# Antibody variants against a Hahella GRAM domain-containing protein

This site on a GRAM domain-containing protein from Hahella posed a problem of mixed chemistry. Its helices and neighboring strands set acidic and basic side chains among nonpolar patches, so an antibody had to cover those patches without stranding the charges between them. All structures and binding outcomes here were computed rather than measured.

Target sequence: MVTQADITAPNKVIKSSTSTIQQGVAKADGKLWMTAETLHFAPYNEDLGPGTYNIPLTDIAKVEKDSLPPSLPEGFKITLLNDHTYHFIVANSETWIELIEKYRDALGANVTE

Starting antibody Fv: VH: QVQLQESGPGLVKPSETLSLTCTVSGFPISLSILHWVRQAPGKGLEWLGVIYPKGKTYYNTPFTSRLTISVDTSKNQFSLKLSSVTAADTAVYYCARALLTTLSHWGQGTLVTVSS VL: EIVLTQSPDFQSVTPKEKVTITCRASQSIGSDLHWYQQKPDQSPKLLIKHATKLVSGIPSRFSGSGSGTDFTLTINSLEAEDAATYYCQQDKSNPWTFGQGTKLEIK

Computed backbone of the complex, before any changes:
């Protein structure tokens, strides 16, 4: 269960890991972390790509275990409301999926009607 | 406590438009992924469509020309309109809120009968 | 569209027995398979998400297994209150689809 304190402390890091982001053919190694409101990725090499990714959990339409052929190392895929997709190669992908679902679900439950 | 409640007429004449409203409490619909599902008497569940935050919709293929799902954030309601109904559209209609990819909260369902 | 075929369509069962219901997808859906219970005159209730993850509040006698195309819902020791229709559902692609349902009745 996500607590009221978790929701009111949006910069608190819930989980972080070393990860590789893949978007199309582009890959970058970096740090993946999430707060109660946002999934973040920062490439280790600041000269690669658009820098830090900050994806509000409310922009996520779907999260799933990554199954692209040929099978990649453990990871997960998100699909955003605008149909953009991101693949994250990361250990403990099921835990990441569970946390994203849990915190996404909680964001509206404690906001008044 | 997230709750969903369907409302609307229980009887609709053939060729007319079936119109239902789902009132959501305990969660703002502006952040919600909302679905309609129906179940003809004695039959299985049939997914009708979804509306996402910011208004994007997807409809099940047989319904793309007849179905509209819309939202009214000021009333915390979303609605279903199904045009040109026939007896085949007789069903219990459910609104549901998704936890991303699963239907975690369901309304009680409302029976709509299409009859002359 | 992805077709989900459940087996059996109907099963009459004795309390305390182990019950197995299968769901087969027409193409691989990974773990994007979820199970619902619908008791007579009630709305469906989510039991298991992502093929294997028991939803909070659901009794531990329920479990799910499988990935890809073949999935199983198991009730380890059936109780009378488990008489219901069970549906699998996939969200791998739009449109979302449900299996045709498996009705369990008590002997």
């Amino acid at each position: 269960m996500v607590t009221q304190a978790d929701i009111t402390a949006p910069n608190k890091v819930i989980k972080s890991s070393t990860s590789t982001i893949q978007q199309g053919v582009a890959k970058a190694d970096g740090k993946l972390w999430m707060t109660a409101e946002t999934l973040h990725f920062a490439p280790y090499n600041e000269d690669l790509g658009p820098g830090t990714y900050n994806i509000p959990l409310t922009d996520i339409a779907k999260v799933e275990k990554d199954s692209l052929p040929p099978s990649l190392p453990e990871g997960f895929k998100i699909t955003l409301l605008n149909d953009h997709t991101y693949h994250f190669i990361v250990a403990n992908s099921e835990t990441w999926i569970e946390l994203i679902e849990k915190y996404r679900d909680a964001l509206g439950a404690n906001v008044t009607e | 406590q997230v709750q969903l409640q369907e409302s609307g007429p229980g009887l609709v004449k053939p060729s007319e438009t079936l119109s239902l409203t789902c009132t959501v409490s305990g969660f703002p619909i502006s952040l919600s992924i909302l679905h309609w599902v129906r179940q003809a008497p004695g039959k299985g569940l049939e997914w009708l469509g979804v509306i996402y935050p910011k208004g994007k919709t997807y409809y099940n293929t047989p319904f793309t020309s007849r179905l509209t799902i819309s939202v009214d954030t000021s009333k915390n309601q979303f609605s279903l309109k199904l045009s040109s109904v026939t007896a085949a559209d007789t069903a219990v209609y459910y609104c549901a809120r998704a936890l991303l990819t699963t239907l975690s909260h369901w309304g009680q369902g409302t029976l709509v009968t299409v009859s002359s | 569209e992805i077709v989900l075929t459940q087996s059996p369509d109907f099963q009459s069962v004795t309390p305390k027995e182990k019950v197995t219901i299968t769901c087969r997808a027409s193409q691989s859906i990974g773990s994007d398979l979820h199970w619902y219970q619908q008791k007579p005159d009630q709305s469906p209730k989510l039991l298991i998400k992502h093929a294997t993850k028991l939803v909070s509040g659901i009794p531990s006698r329920f479990s799910g297994s499988g990935s890809g195309t073949d999935f199983t819902l198991t009730i380890n020791s059936l109780e009378a209150e488990d008489a219901a229709t069970y549906y699998c559902q996939q969200d791998k692609s739009n449109p979302w689809t449900f299996g045709q349902g498996t009705k369990l009745e008590i002997k």

HC and LC mark the antibody's heavy and light chains, and residues without either label belong to the target. Numbering is sequential along each chain.

## CDR-L1 and CDR-H1

In round 1, LC D32G was computed to be strongly unfavorable. LC D32, in CDR-L1, had sat near the like charge of target E64, yet removing its side chain left no reliably predicted complex. The contacts did not explain this, though glycine may have made the loop too flexible. The starting Fv remained the working design.

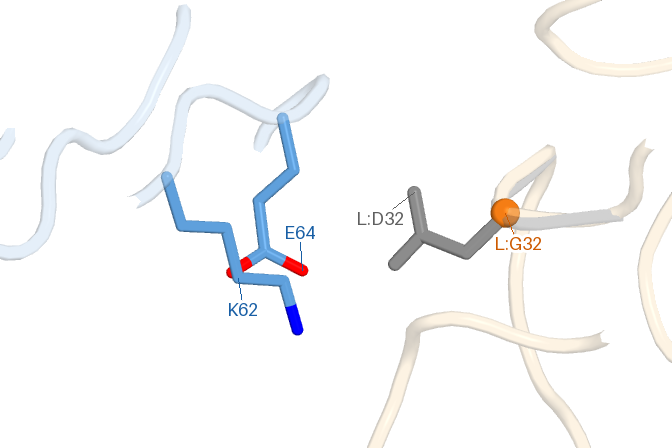
LC D32G is overlaid on the earlier pose near target K62 and E64, with the old residue gray, the new one orange and the target blue. In every panel, a dashed line is a polar contact in that particular model; the text counts only contacts that most of the models share.

Round 2 tested HC P28I in CDR-H1, which was computed to be favorable and entered the working design. Proline had rested against target G108 and V111. Isoleucine gave up V111 but stayed against G108 and formed a backbone-to-backbone hydrogen bond with it. Proline has no amide hydrogen to donate, so the benefit plausibly came from the main chain.

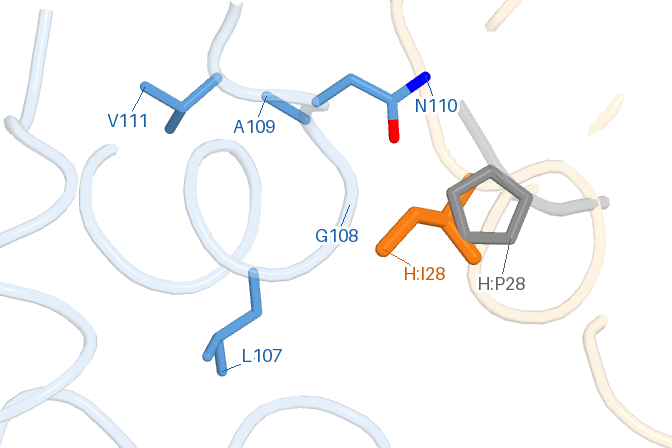
HC P28I is shown beside the target stretch from L107 to V111.

## Around the helical face

LC H50F, in round 3, was computed to be unfavorable and was dropped. The CDR-L2 histidine had lain against target E101 and hydrogen-bonded to it, whereas phenylalanine, which cannot make that bond, met K65 and I97. HC I33 gained contact with A61, but HC T101 left K62, and the salt bridges from LC K53 to E94 and LC D91 to K62 disappeared. Losing a polar anchor may have unsettled the wider interface.

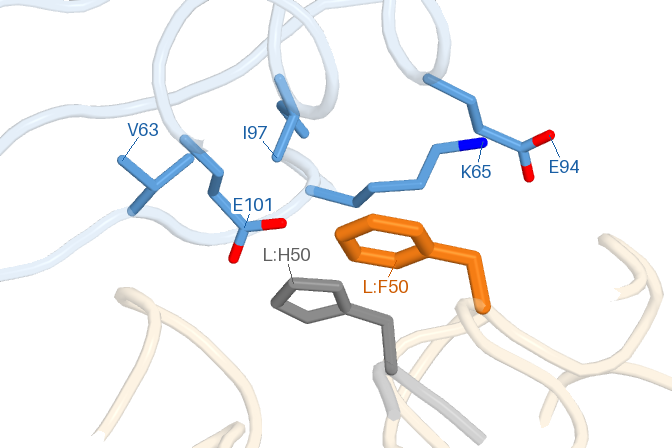
LC H50F appears with target V63, K65, E94, I97 and E101.

The computed effect of HC R97E in round 4 was strongly unfavorable. This arginine at the base of CDR-H3 had formed a salt bridge with target D105 and a hydrogen bond to its backbone. The glutamate variant could not be placed with confidence and was discarded. Setting one carboxylate against another was the likely cause.

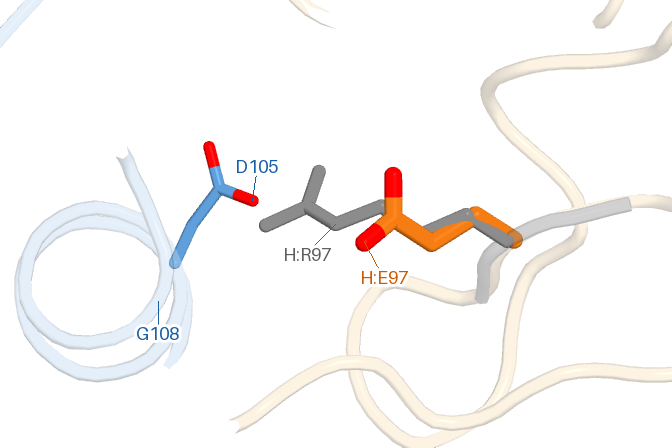
HC R97E is superimposed on the earlier pose beside target D105 and G108.

Round 5 combined HC F27V/LC H50I, which was computed to be highly unfavorable and was not kept. HC F27 in CDR-H1 had only grazed target G108, A109 and N110, while LC H50 had hydrogen-bonded to E101. No dependable model of the complex emerged. Isoleucine could not supply that bond and valine may have supported CDR-H1 less well, but the effects could not be separated.

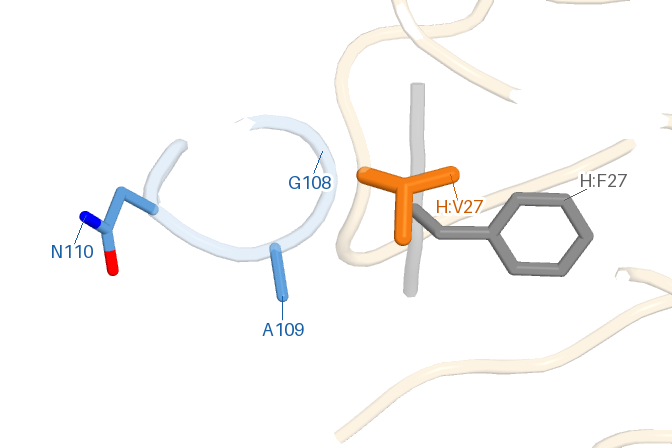
HC F27V is drawn with target G108, A109 and N110.

For HC K54R/L99F in round 6, the prediction was also strongly unfavorable. HC K54 in CDR-H2 had brushed target D59, and HC L99 in CDR-H3 had lain against E101 and D105. The variant had no trustworthy binding geometry and was set aside. A bulky ring might fit poorly between those acids, although the arginine could also have contributed.

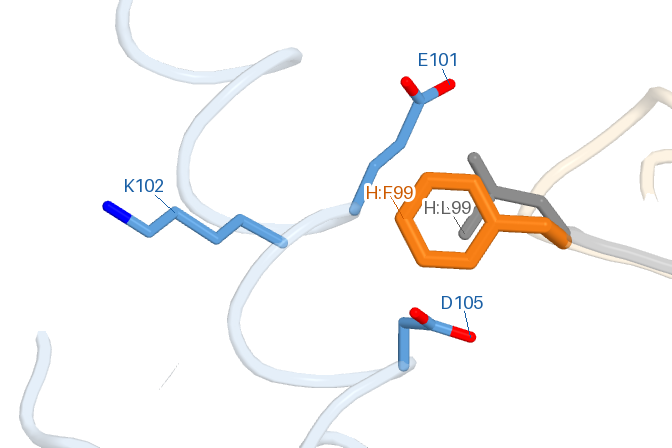
HC L99F is laid onto the earlier pose near target E101, K102 and D105.

HC L99N, tested alone in round 7, was computed to be favorable and joined the working design. Where leucine had touched both target E101 and D105, asparagine retained only D105 in this model. A polar amide probably suited these acidic surroundings better than a hydrocarbon, which shields carboxylates from water and offers no hydrogen bond in return.

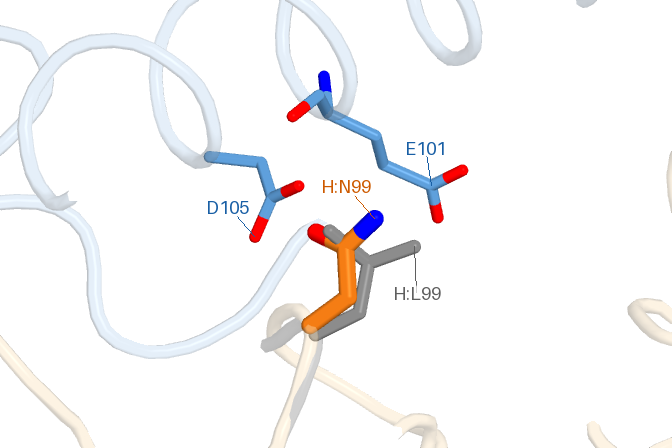
HC L99N is shown next to target E101 and D105.

Round 8 introduced HC R97K, which was computed to be about neutral, so arginine stayed. Lysine preserved the salt bridge with target D105 but not the hydrogen bond to its backbone. Elsewhere, a salt bridge that HC K54 made with D59 in the working design was lost. Neither missing interaction appeared essential.

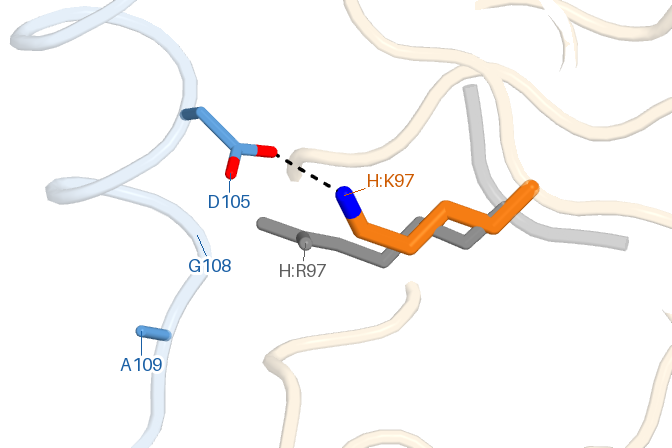
HC R97K appears alongside target D105, G108 and A109.

## The patch around target L81

In round 9, HC L31F/P53V was computed to be very unfavorable and was not carried forward. In CDR-H1, HC F31 kept the backbone hydrogen bond to target R104 but lay against L107 and G108, where leucine had met T58. In CDR-H2, proline's contact with L81 gave way to valine's glancing contacts with T58, L81 and R104. A new hydrogen bond from HC K56 to the L81 backbone did not compensate. Looser packing or an altered loop shape may have been responsible, but neither mutation was tested alone.

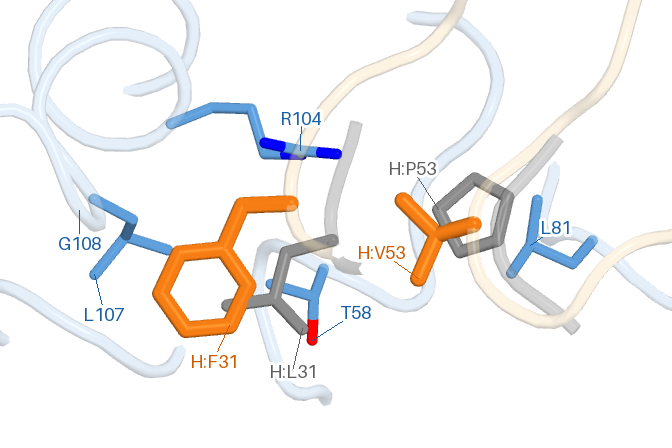
HC L31F/P53V is drawn among target T58, L81, R104, L107 and G108.

An unfavorable result was computed for HC Y52D in round 10, and tyrosine was retained. Its ring in CDR-H2 had covered target A61 and L81, while aspartate reached only L81. HC K54 traded its D59 salt bridge for contact with L81, and HC Y58 lost a hydrogen bond to D83. A short, charged side chain was probably a poor cover for this nonpolar patch.

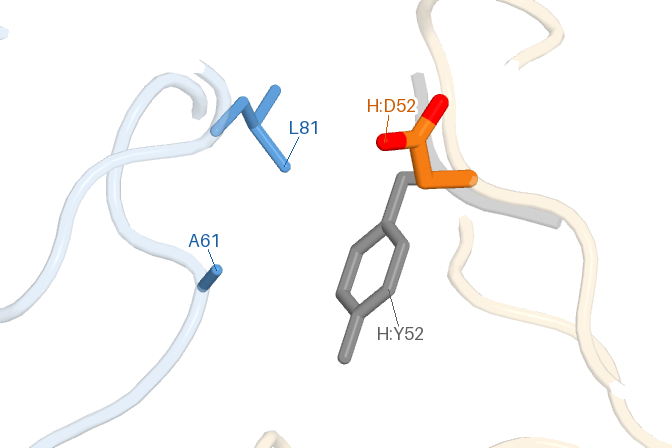
HC Y52D is shown with target A61 and L81.

## Acidic side chains across the site

Round 11 paired HC R97H/LC D32S, which was computed to be favorable, and both entered the working design. Histidine replaced arginine's salt bridge and backbone bond to target D105 with a hydrogen bond to the same residue. Serine only skimmed E64 and removed the like charge beside it. HC F27 settled against D105, G108 and A109, while HC K54 lost its bridge to D59.

Serine may have relieved repulsion without the flexibility of glycine, and histidine may have made room for HC F27. Neither mutation could be credited alone.

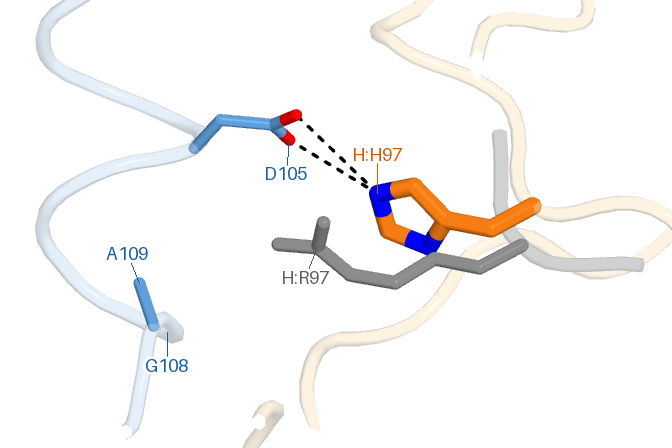
HC R97H is pictured beside target D105, G108 and A109.

LC T52R made little computed difference in round 12 and was not adopted. The CDR-L2 threonine had scarcely reached target E94. Arginine formed a salt bridge with that glutamate but also approached the positive charge of K65, so attraction and repulsion may have cancelled.

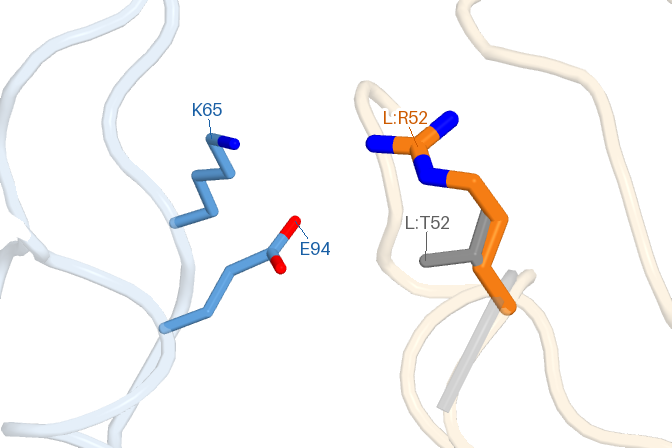
LC T52R appears with target K65 and E94.

In round 13, HC Y58R was computed to be essentially neutral, leaving the working design unchanged. The CDR-H2 tyrosine had made only slight contact with target D83 at this stage, and arginine formed a salt bridge there. The cost of drawing both charges away from water may have offset their attraction.

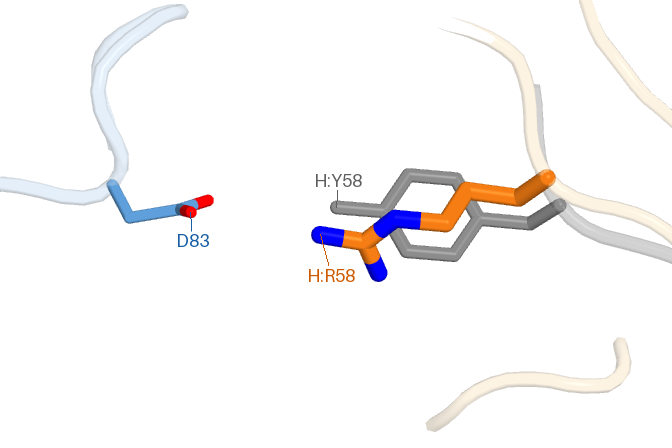
HC Y58R is drawn next to target D83.

## CDR-H1 and the target's C-terminal segment

The prediction for HC I28L in round 14 was about level with the working design, which kept isoleucine. Both side chains rested on target G108, and both residues made the same main-chain hydrogen bond with it. This fitted the idea that an available backbone amide mattered more here than side-chain branching.

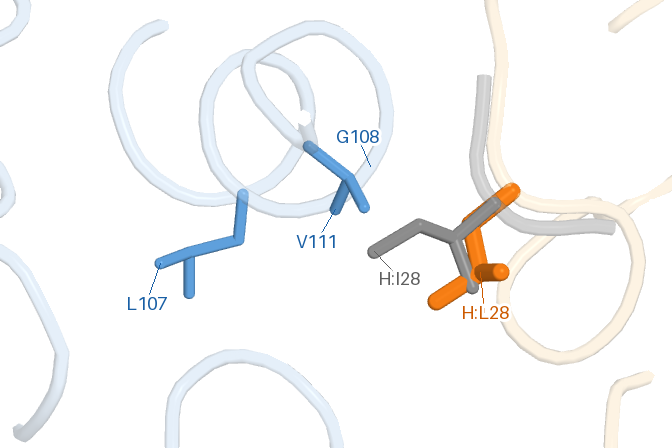
HC I28L is shown near target L107, G108 and V111.

Round 15 tested HC G26A, which was computed to be neither favorable nor unfavorable, and glycine stayed. The backbone hydrogen bond with target N110 persisted. HC S25 gained a backbone hydrogen bond to N110, HC I28 met A109 and HC L31 met G108, but HC F27 lifted away from D105, G108 and A109. The loop seemed to exchange one set of contacts for a comparable one.

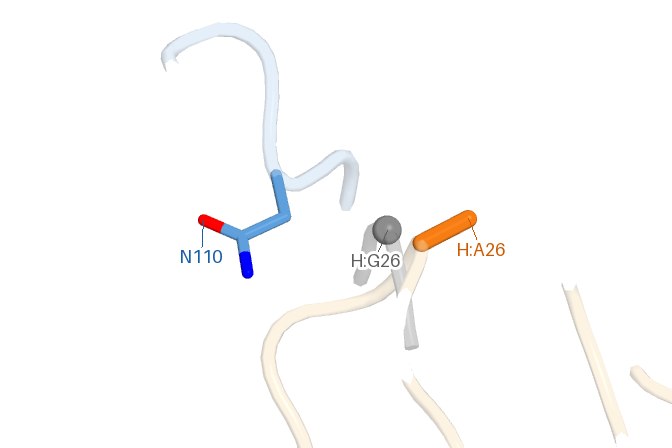
HC G26A is pictured with target N110.

## The whole interface

The best design overall was the working design from round 11, carrying HC P28I/R97H/L99N and LC D32S. It was computed to be far more favorable than the starting Fv, and its interface was predicted with confidence.

Final antibody Fv: VH: QVQLQESGPGLVKPSETLSLTCTVSGFIISLSILHWVRQAPGKGLEWLGVIYPKGKTYYNTPFTSRLTISVDTSKNQFSLKLSSVTAADTAVYYCAHANLTTLSHWGQGTLVTVSS VL: EIVLTQSPDFQSVTPKEKVTITCRASQSIGSSLHWYQQKPDQSPKLLIKHATKLVSGIPSRFSGSGSGTDFTLTINSLEAEDAATYYCQQDKSNPWTFGQGTKLEIK

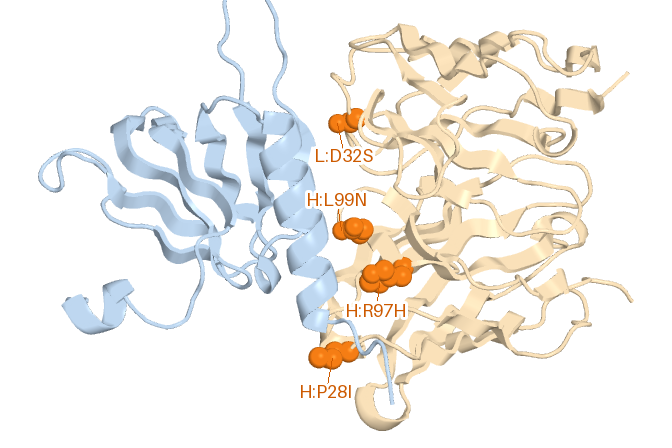
The final complex is shown with the target pale blue, the antibody pale orange and the side chains that differ from the start as orange spheres.

The predictions favored polar partners for the target's acidic helix: histidine at LC 50 for E101, asparagine at HC 99 against E101 and D105, and a hydrogen-bond donor at HC 97 for D105. Arginine and lysine served about equally at HC 97, while histidine was favored together with an uncharged serine at LC 32, beside E64. At HC 28, either isoleucine or leucine supplied packing and a backbone bond to G108. The A61 and L81 patch preferred tyrosine to aspartate at HC 52.

The modelled interface also rested on nonpolar HC F27, HC L31 and HC P53, which were changed only in paired mutations. Other contacts were never varied, including HC L100 against I60, A61, V63 and R104, and the salt bridges from LC K49 to E101 and LC K92 to E64.

The predictions argued against acids at HC 97 or HC 52, glycine at LC 32, proline at HC 28 and a nonpolar replacement for LC H50. Less certainly, they disfavored bulky rings at HC 31 or HC 99. Extra salt bridges to E94 or D83 brought no clear predicted gain.